Side-chain substitutions in a minibinder against a MaoC-like domain-containing protein

The binder covered a largely helical surface on the MaoC-like domain-containing protein from the Terrabacteria group. One target helix offered a run of phenylalanines and alanines, while another offered small and aliphatic residues beside an arginine and an aspartate, with a strand at the edge of the site. All structures and binding effects described here were model predictions, and experiments might show something different.

Target sequence: MTELCYDDVSVGDHIPTLTVTVDETQMFFFSAATYNGHRIHYDKEWARAEGYDDVLVHGALQAALLARALGDWIGGRGRLVSFSVQNRAVAYPGEPLSFGGRVTGKRLDESGSGLVDLDIAGRRDDTVLMPGTATVQLPRREARS

Starting binder, 77 residues in four helices: SLQALFEFFEALTRYLESEEIKELYKKILEEAGDSEEDYEADKQAMKDPPALLIAAGFSEEQLETWKEFAKVARQMN

Predicted complex (target, then binder):
Amino acid sequence: MTELCYDDVSVGDHIPTLTVTVDETQMFFFSAATYNGHRIHYDKEWARAEGYDDVLVHGALQAALLARALGDWIGGRGRLVSFSVQNRAVAYPGEPLSFGGRVTGKRLDESGSGLVDLDIAGRRDDTVLMPGTATVQLPRREARS
Amino acid sequence: SLQALFEFFEALTRYLESEEIKELYKKILEEAGDSEEDYEADKQAMKDPPALLIAAGFSEEQLETWKEFAKVARQMN
């Protein structure tokens, strides 16, 4: 596998889309792992009493999946520098969700480190559920002629 | 650190997709019995979240960072 380097990235590039259908088992254990005992995430009758069609996928789980999409792209030598998302709309289990992003800028910091800026989002089809931004650091390829 | 939290997110989401977690959930439901205990089985699993992470193979170092992660995760609900 080829290691992703700063020099391999162009503004306008899209990262590979991560597509996941979240199920109730995943949601149950995510609640457990994050100490989030809110019944809206695991009790259908409770969620419906609050006006939703089903239990809600955690905003934090959507964020975790979006972070995973970034991690899959940048690889083991890449690093997350900043990550900011908004929980704009709810997601339900059983719906295919997509997590991706687009490179919006490249720059070198004072140390010569390669920084890449992205717009990122979690979506249901064309509907943006979780818009955000990220900056990652990628290794630079050694210059050779 | 942000990078540690990032790595924790990656590991957690992959574990949540595993066949191991599905079998664990089925076992919890079976032990809860026949009545409205589906909700009680869910509550039982919530009593020991670190044990679930240990069963998934997370290290003690990863477990030490999850408190901060859990606070952030709850805010993003």
């Amino acid at each position: 596998m080829t290691e992703l380097c700063y020099d391999d990235v162009s503004v306008g590039d899209h990262i590979p889309t991560l597509t996941v259908t979240v199920d109730e088992t995943q949601m149950f254990f995510f609640s457990a792992a994050t100490y989030n005992g809110h019944r809206i995430h695991y009790d259908k009758e409770w969620a419906r009493a609050e006006g939703y069609d089903d239990v809600l996928v955690h905003g934090a789980l959507q964020a975790a999946l979006l972070a995973r999409a970034l991690g899959d792209w940048i690889g083991g030598r890449g690093r997350l520098v900043s990550f900011s998302v908004q929980n704009r709309a709810v997601a339900y289990p059983g719906e295919p969700l997509s997590f991706g992003g687009r490179v919006t800028g490249k720059r070198l910091d004072e140390s010569g480190s390669g920084l890449v800026d992205l717009d990122i989002a979690g979506r249901r089809d064309d509907t943006v559920l979780m818009p955000g931004t990220a900056t990652v650091q990628l290794p630079r390829r050694e210059a050779r002629s | 650190s942000l990078q540690a939290l990032f790595e924790f997110f990656e590991a957690l989401t992959r574990y949540l997709e595993s066949e191991e977690i599905k079998e664990l959930y089925k076992k919890i439901l079976e032990e809860a019995g026949d009545s409205e205990e589906d909700y009680e089985a869910d509550k039982q699993a919530m009593k020991d979240p670190p044990a679930l992470l240990i069963a998934a193979g997370f290290s003690e170092e990863q477990l030490e960072t999850w408190k901060e992660f859990a606070k952030v995760a709850r805010q993003m609900n």

Each trial changed the template, meaning the best design up to that point, and was compared with it. Substituted residues always belonged to the binder, and the residues they touched belonged to the target.

Trial 1 made K22I in helix 2, where Lys22 only grazed the target's Asp23 and Thr25. The variant was predicted to bind worse. It had no reliable placement on the target, and such marginal contacts did not explain the loss.

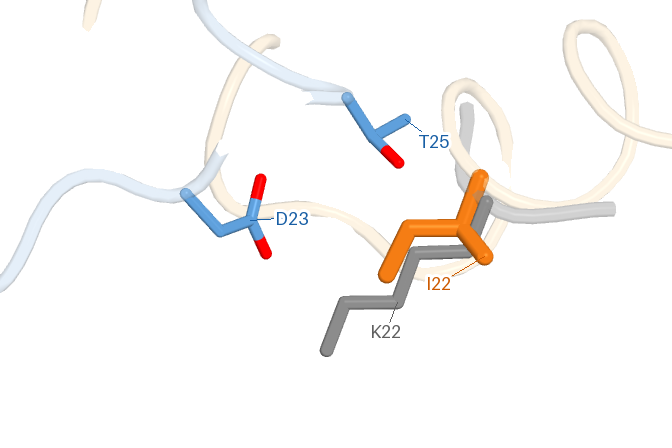
K22I near target Asp23 and Thr25, with the old side chain in gray, the new one in orange and target residues in blue. Each close-up shows one of several predicted models, with close polar atoms joined by dashes; a bond that most other predictions lack is treated as absent in the text.

Trial 2 made I28V, shortening a helix 2 residue that rested on target Phe29. This design was expected to be a much stronger binder and became the template. Val28 lay against target Phe28 instead, while binder Phe9 gained target Phe30 and binder Tyr25 gained target Glu24. Removing a methyl group may have let the helix settle better against the aromatic patch, although binder Leu24 loosened from Phe29.

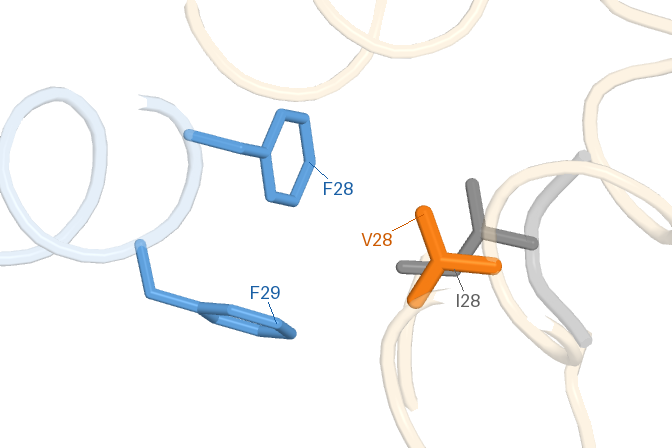
I28V beside target Phe28 and Phe29.

Trial 3 combined Q3I+T13F+E17Q+W66F. Gln3 had hydrogen-bonded to the backbone of target Leu80, Thr13 had touched Ala64 and Leu65 and hydrogen-bonded to Arg68, Glu17 had formed a salt bridge with Arg68, and Trp66 had covered Phe29, Ala32 and Ala33. Binding was predicted to be far worse, and no dependable pose emerged. Lost polar bonds and crowding at position 13 were plausible causes that could not be separated.

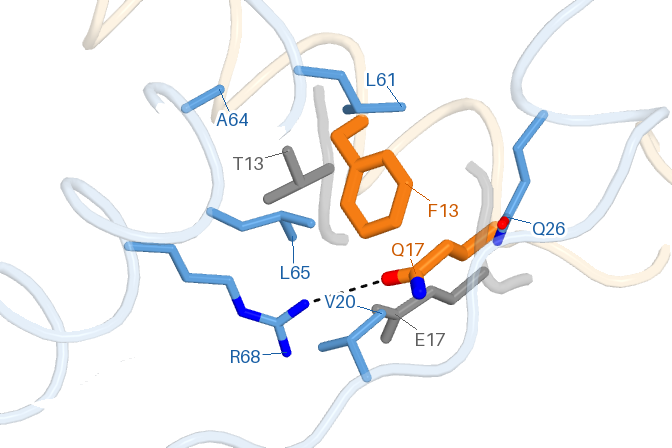
T13F and E17Q with target residues including Ala64, Leu65 and Arg68.

Trial 4 introduced T13E+L16Y+Y39R+W66M. Thr13 and Trp66 had the contacts just described, Leu16 lay against target Gln26, Phe29 and Phe30, and Tyr39 met target Tyr42, Asp43 and the Lys44 backbone. The result was expected to be a much weaker binder. Its position was uncertain, but a charge at 13 and a bulky ring at 16 may have fitted poorly against largely nonpolar neighbors.

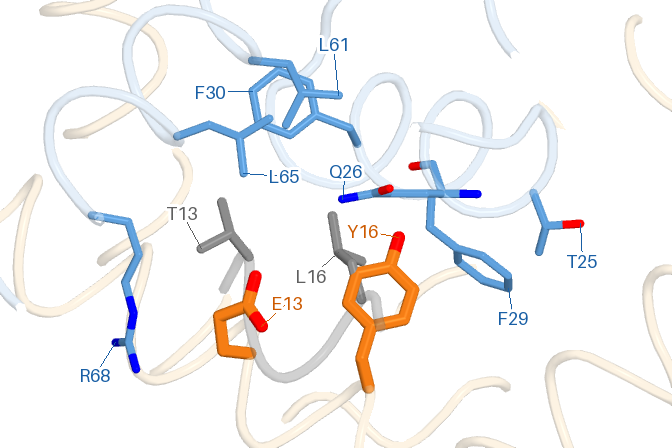
L16Y and T13E with target residues including Phe29, Phe30, Leu65 and Arg68.

In trial 5, D42K+R74G replaced Asp42 in helix 3, which touched target Phe28 and Tyr42, and Arg74 in helix 4, which leaned on target Tyr35. The pair was predicted to bind worse. Lys42 kept both neighbors and added a salt bridge to target Glu24, while Gly74 made no lasting contact. Losing the arginine's packing and placing glycine in a helix may have outweighed the new charge pair.

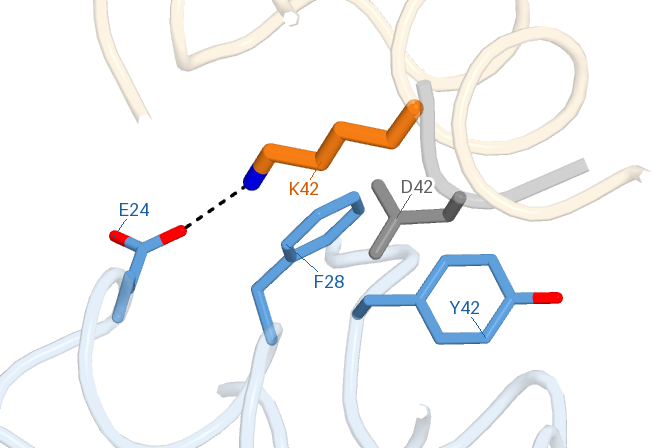
D42K with target Glu24, Phe28 and Tyr42.

Trial 6 applied L24M+Y25H+Y39Q+W66R. Leu24 had brushed target Phe29, Tyr25 had spanned Glu24, Thr25, Phe28 and Phe29, Tyr39 had met Tyr42 through Lys44, and Trp66 had covered Phe29, Ala32 and Ala33. The prediction was for far worse binding. Met24 reached Phe29, and His25, Gln39 and Arg66 hydrogen-bonded to target Thr25, the Tyr42 backbone and the Ala33 backbone, respectively. These bonds apparently did not make up for replacing three large aromatics with more polar groups.

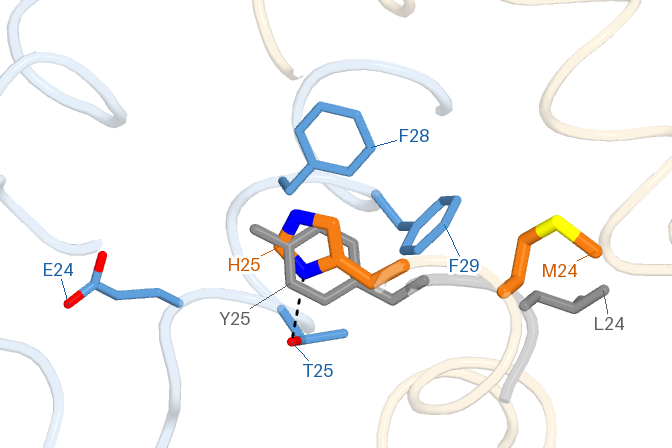
Y25H and L24M with target Glu24, Thr25, Phe28 and Phe29.

Trial 7 made Y25L alone, replacing the ring that lay across target Glu24, Thr25, Phe28 and Phe29. This variant was expected to be a far weaker binder, and it could not be placed with confidence. As leucine is also hydrophobic, the result suggested that the site needed tyrosine's reach or broad, flat face.

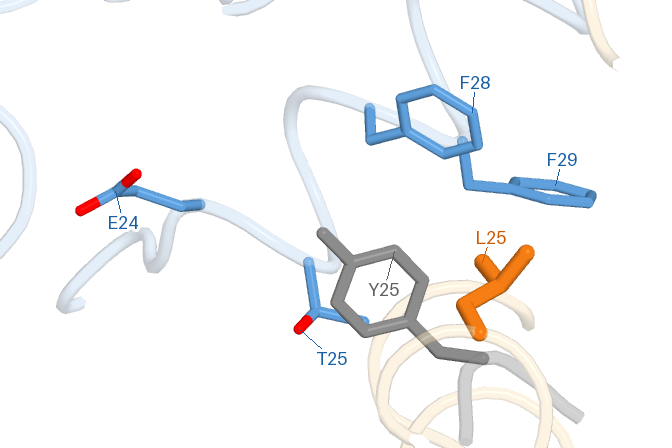
Y25L with target Glu24, Thr25, Phe28 and Phe29.

Trial 8 brought together E10S+R14L+L16I+D42E. Glu10 had sat near the like-charged target Asp72, with which Arg14 formed a salt bridge while lying against Arg68. Leu16 had touched Gln26, Phe29 and Phe30, and Asp42 had touched Phe28 and Tyr42. The design was predicted to bind much worse and lacked a clear pose. Any relief of repulsion may have been outweighed by the lost salt bridge or the altered branching at 16.

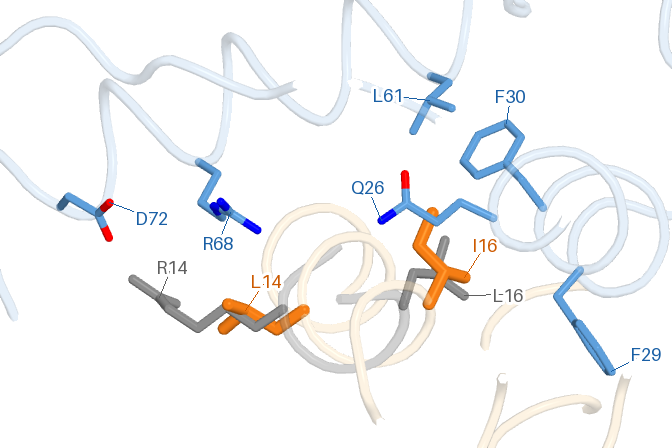
L16I and R14L with target residues including Phe29, Phe30, Arg68 and Asp72.

Trial 9 made F6D in helix 1, where Phe6 nestled among target Ala67, Leu70, Gly71, Ile74 and Leu80. A far weaker binder was expected, with no trustworthy bound arrangement. Aspartate probably could neither fill this hydrophobic hollow nor repay the cost of shedding its water there.

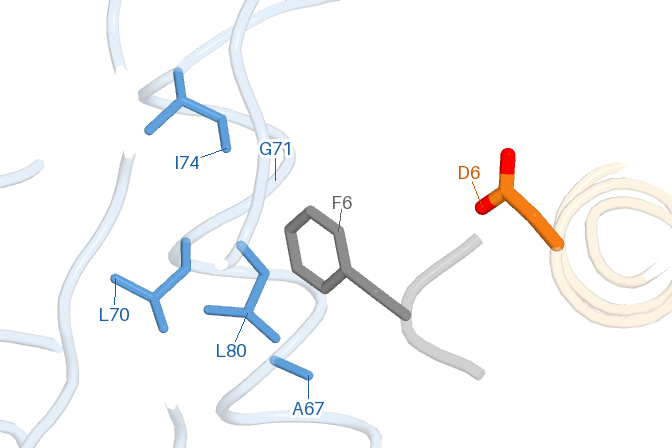
F6D, with the variant laid onto the template's pose, among target Ala67, Leu70, Gly71, Ile74 and Leu80.

Trial 10 combined F9G+L16R+Y39F+N77D. Phe9 had touched target Phe30 and Ala64, Leu16 had met Gln26, Phe29 and Phe30, Tyr39 had lain along Tyr42 through Lys44, and the terminal Asn77 had skimmed Thr34. The variant was predicted to bind far worse, and its placement was unresolved. Glycine may have destabilized helix 1, and arginine may have suited the nonpolar site at 16 poorly.

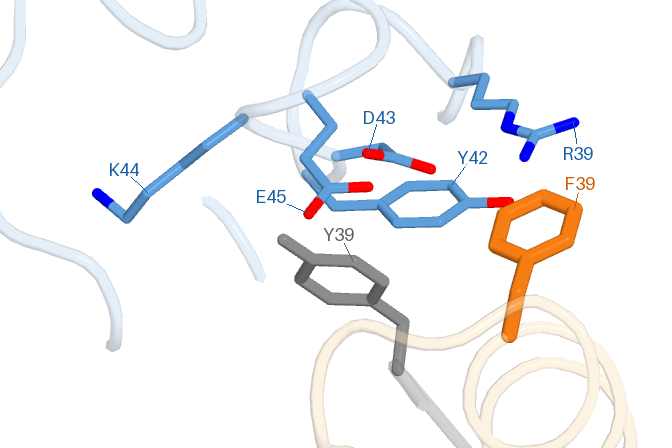
Y39F, with the variant laid onto the template's pose, near target residues including Tyr42, Asp43 and Lys44.

Trial 11 made I21L in helix 2, where Ile21 contacted target Thr25 and Phe29. It was expected to be a much weaker binder. No reliable pose was available to explain so large an effect from moving a side-chain branch.

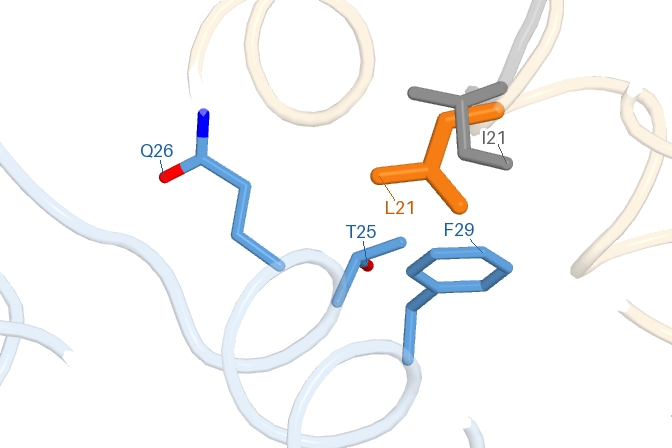
I21L with target Thr25, Gln26 and Phe29.

Trial 12 paired D42Y+F58N. Asp42 had touched target Phe28 and Tyr42, and the loop residue Phe58 had rested on target Phe29. Binding was predicted to be worse. The new tyrosine kept only Phe28, Asn58 made no persistent contact, and binder Tyr39 lost its packing against target Tyr42. Reduced cover of the target's aromatic rings was a possible cause.

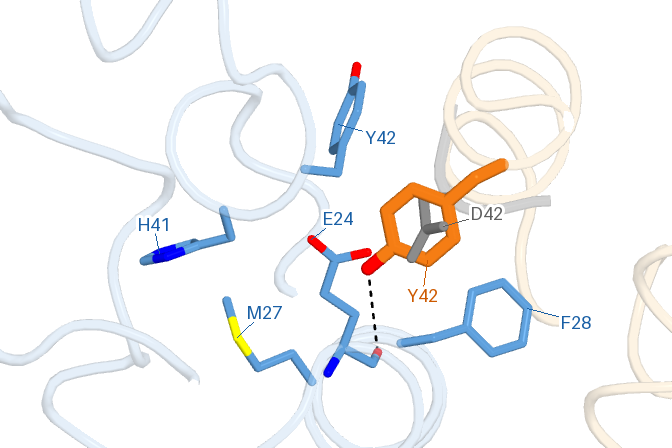
D42Y, with the old binder laid onto the new pose, near target residues including Phe28, His41 and Tyr42.

Trial 13 made I21L+V28I, where Ile21 had touched target Thr25 and Phe29, and Val28 had touched Phe28. This design was predicted to bind far worse. Leu21 added target Gln26 and Ile28 stayed on Phe28, but binder Phe9 and Leu16 both lost target Phe30. The changes in helix 2 may therefore have disturbed the seating of helix 1.

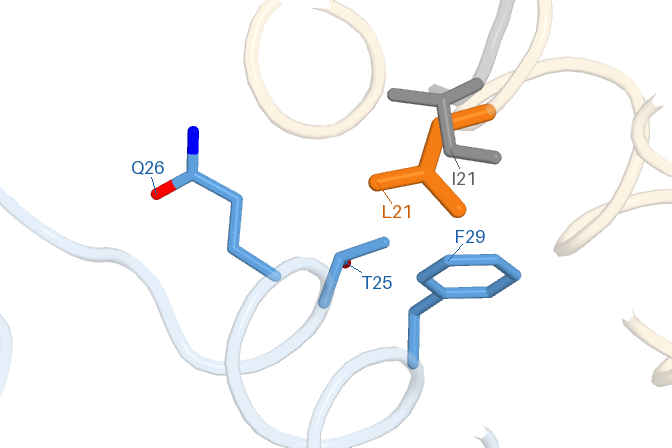
I21L beside target Thr25, Gln26 and Phe29.

Trial 14 introduced R14T+L16E+L53M+A70L. Arg14 had paired with target Asp72 and Leu16 had lain on Gln26, Phe29 and Phe30, whereas Leu53 and Ala70 scarcely reached Phe29 and Ala33, respectively. The variant was expected to be a far weaker binder and had no convincing pose. Removing a salt bridge and putting a carboxylate against phenylalanines were both likely liabilities.

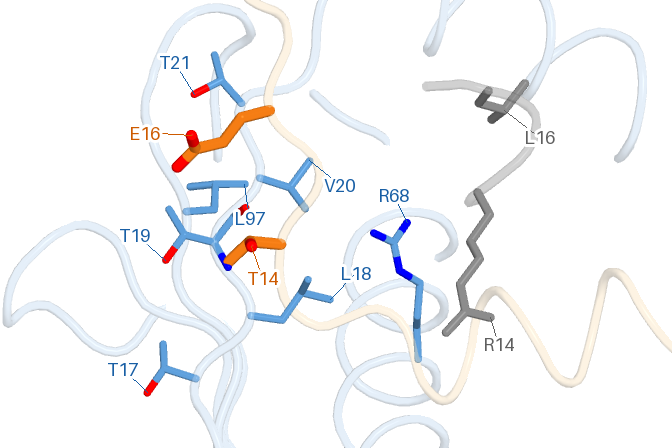
L16E and R14T, with the variant laid onto the template's pose, near target residues including Val20 and Arg68.

Trial 15 combined F9A+E10Q+I21L+W66L. Phe9 had touched target Phe30 and Ala64, Glu10 had sat near Asp72, Ile21 had met Thr25 and Phe29, and Trp66 had covered Phe29, Ala32 and Ala33. The design was predicted to bind far better, and all four substitutions entered the template. The pose shifted, placing Ala9 on target Ala64, Gln10 on Arg68 and Gly71, Leu21 on Phe29 and Leu66 on Ala33. Less repulsion and less bulk may together have allowed a better fit. No substitution could take sole credit, and the effect of I21L, unfavorable alone, may have depended on its companions.

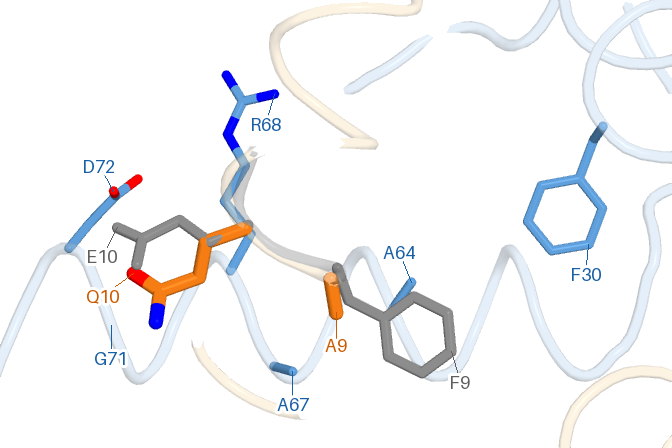
E10Q and F9A with target residues including Phe30, Ala64, Arg68, Gly71 and Asp72.

Trial 16 applied Q3W+F6N+T13D+P49M. Gln3 had bonded to the target's Leu80 backbone, Phe6 had filled the hollow around Leu70 and Ile74, Thr13 had met Ala64, Leu65 and Arg68, and Pro49 in helix 3 had touched Phe29, Ala32 and Ala33. A much weaker binder was expected, and its placement was unreliable. Asparagine at 6 may have shared aspartate's mismatch with the hollow, though the other changes could also have contributed.

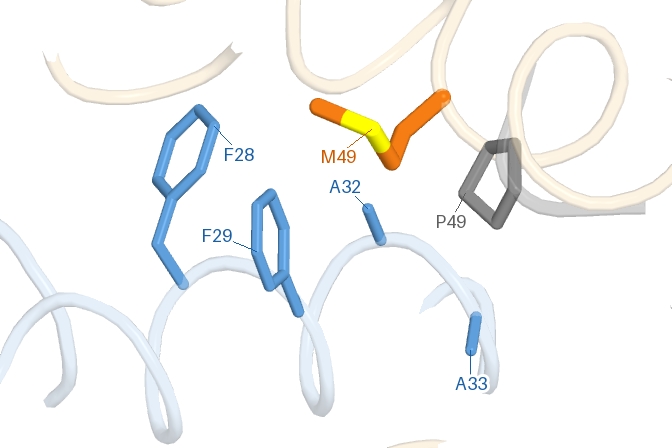
P49M with target Phe28, Phe29, Ala32 and Ala33.

Trial 17 made V28I+L66W, restoring two starting residues. In this template Val28 had no consistent target contact, and Leu66 touched Ala33. The variant was predicted to bind much worse. Ile28 reached target Phe28 and Trp66 hydrogen-bonded to the Ala33 backbone, but binder Pro49 lost Phe29 and Ala32, and binder Gln10 lost Arg68. The larger side chains may have gained their contacts by displacing others.

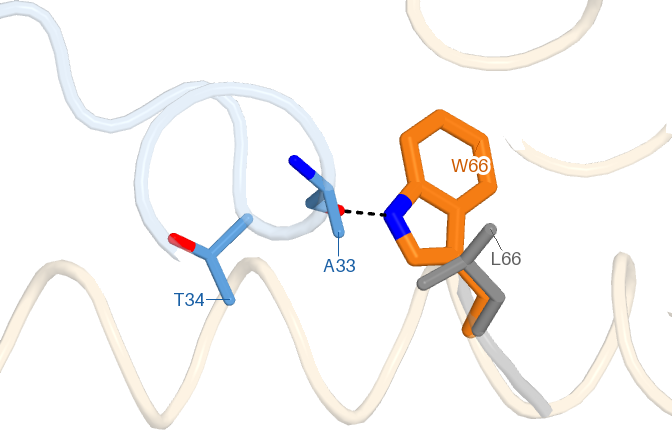
L66W with target Ala33 and Thr34.

Trial 18 paired D42L+P49M in helix 3. Asp42 by then had no stable target contact, while Pro49 touched Phe29, Ala32 and Ala33. This design was expected to be a much stronger binder and became the template. Leu42 fitted against target Phe28, Ser31, Ala32 and Tyr42, Met49 kept the proline's partners, and binder Thr13 and Leu16 regained a side-chain hydrogen bond to Arg68 and contact with Phe30, respectively. Added hydrophobic cover and residues that favor a helix were plausible reasons, though neither substitution was tested alone.

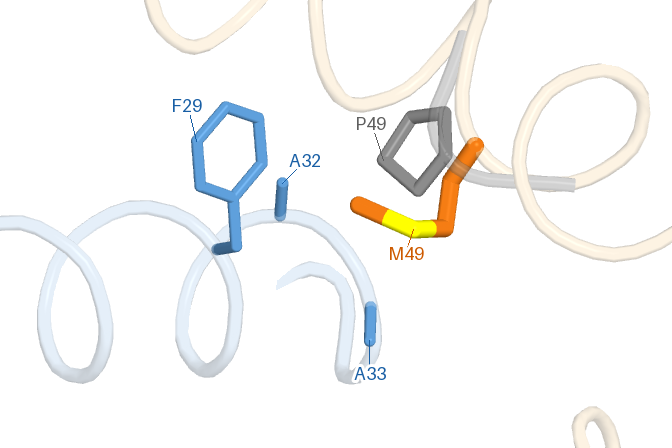
P49M against target Phe29, Ala32 and Ala33.

The best design overall came from trial 18 and carried F9A+E10Q+I21L+I28V+D42L+P49M+W66L. It was predicted to bind far better than the start, with a confidently modelled interface.

Final sequence: SLQALFEFAQALTRYLESEELKELYKKVLEEAGDSEEDYEALKQAMKDMPALLIAAGFSEEQLETLKEFAKVARQMN

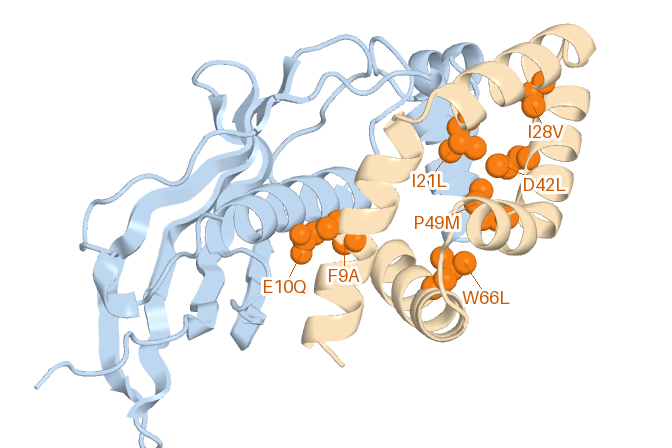
The final complex, with the target in pale blue, the binder in pale orange and side chains that differ from the start as orange spheres.

Along binder helix 1, the predictions favored a large hydrophobic anchor, Phe6, in the hollow formed by target Ala67, Leu70, Gly71, Ile74 and Leu80. The favored designs also kept Leu16 on target Phe29 and Phe30, a compact Thr13 by Ala64 and Leu65, and polar links from Gln3 to the Leu80 backbone, Arg14 to Asp72 and Glu17 to Arg68. Apart from Phe6, these residues were changed only in combinations, so their individual importance remained uncertain.

Over the target's stretch from Phe28 to Ala33, the predictions favored a broad ring at binder position 25 and valine over isoleucine at 28, each supported by a single substitution. Leu42 and Met49 were favored as a nonpolar pair, and a small Ala9, neutral Gln10, Leu21 and Leu66 as a group. The predictions argued against aspartate at 6 and, less directly, against charges at 13 or 16, glycine within helices and added bulk at 28 and 66 together. Extra hydrogen bonds or salt bridges did not by themselves ensure better predicted binding, which appeared to depend more on nonpolar side chains sized to fit this surface.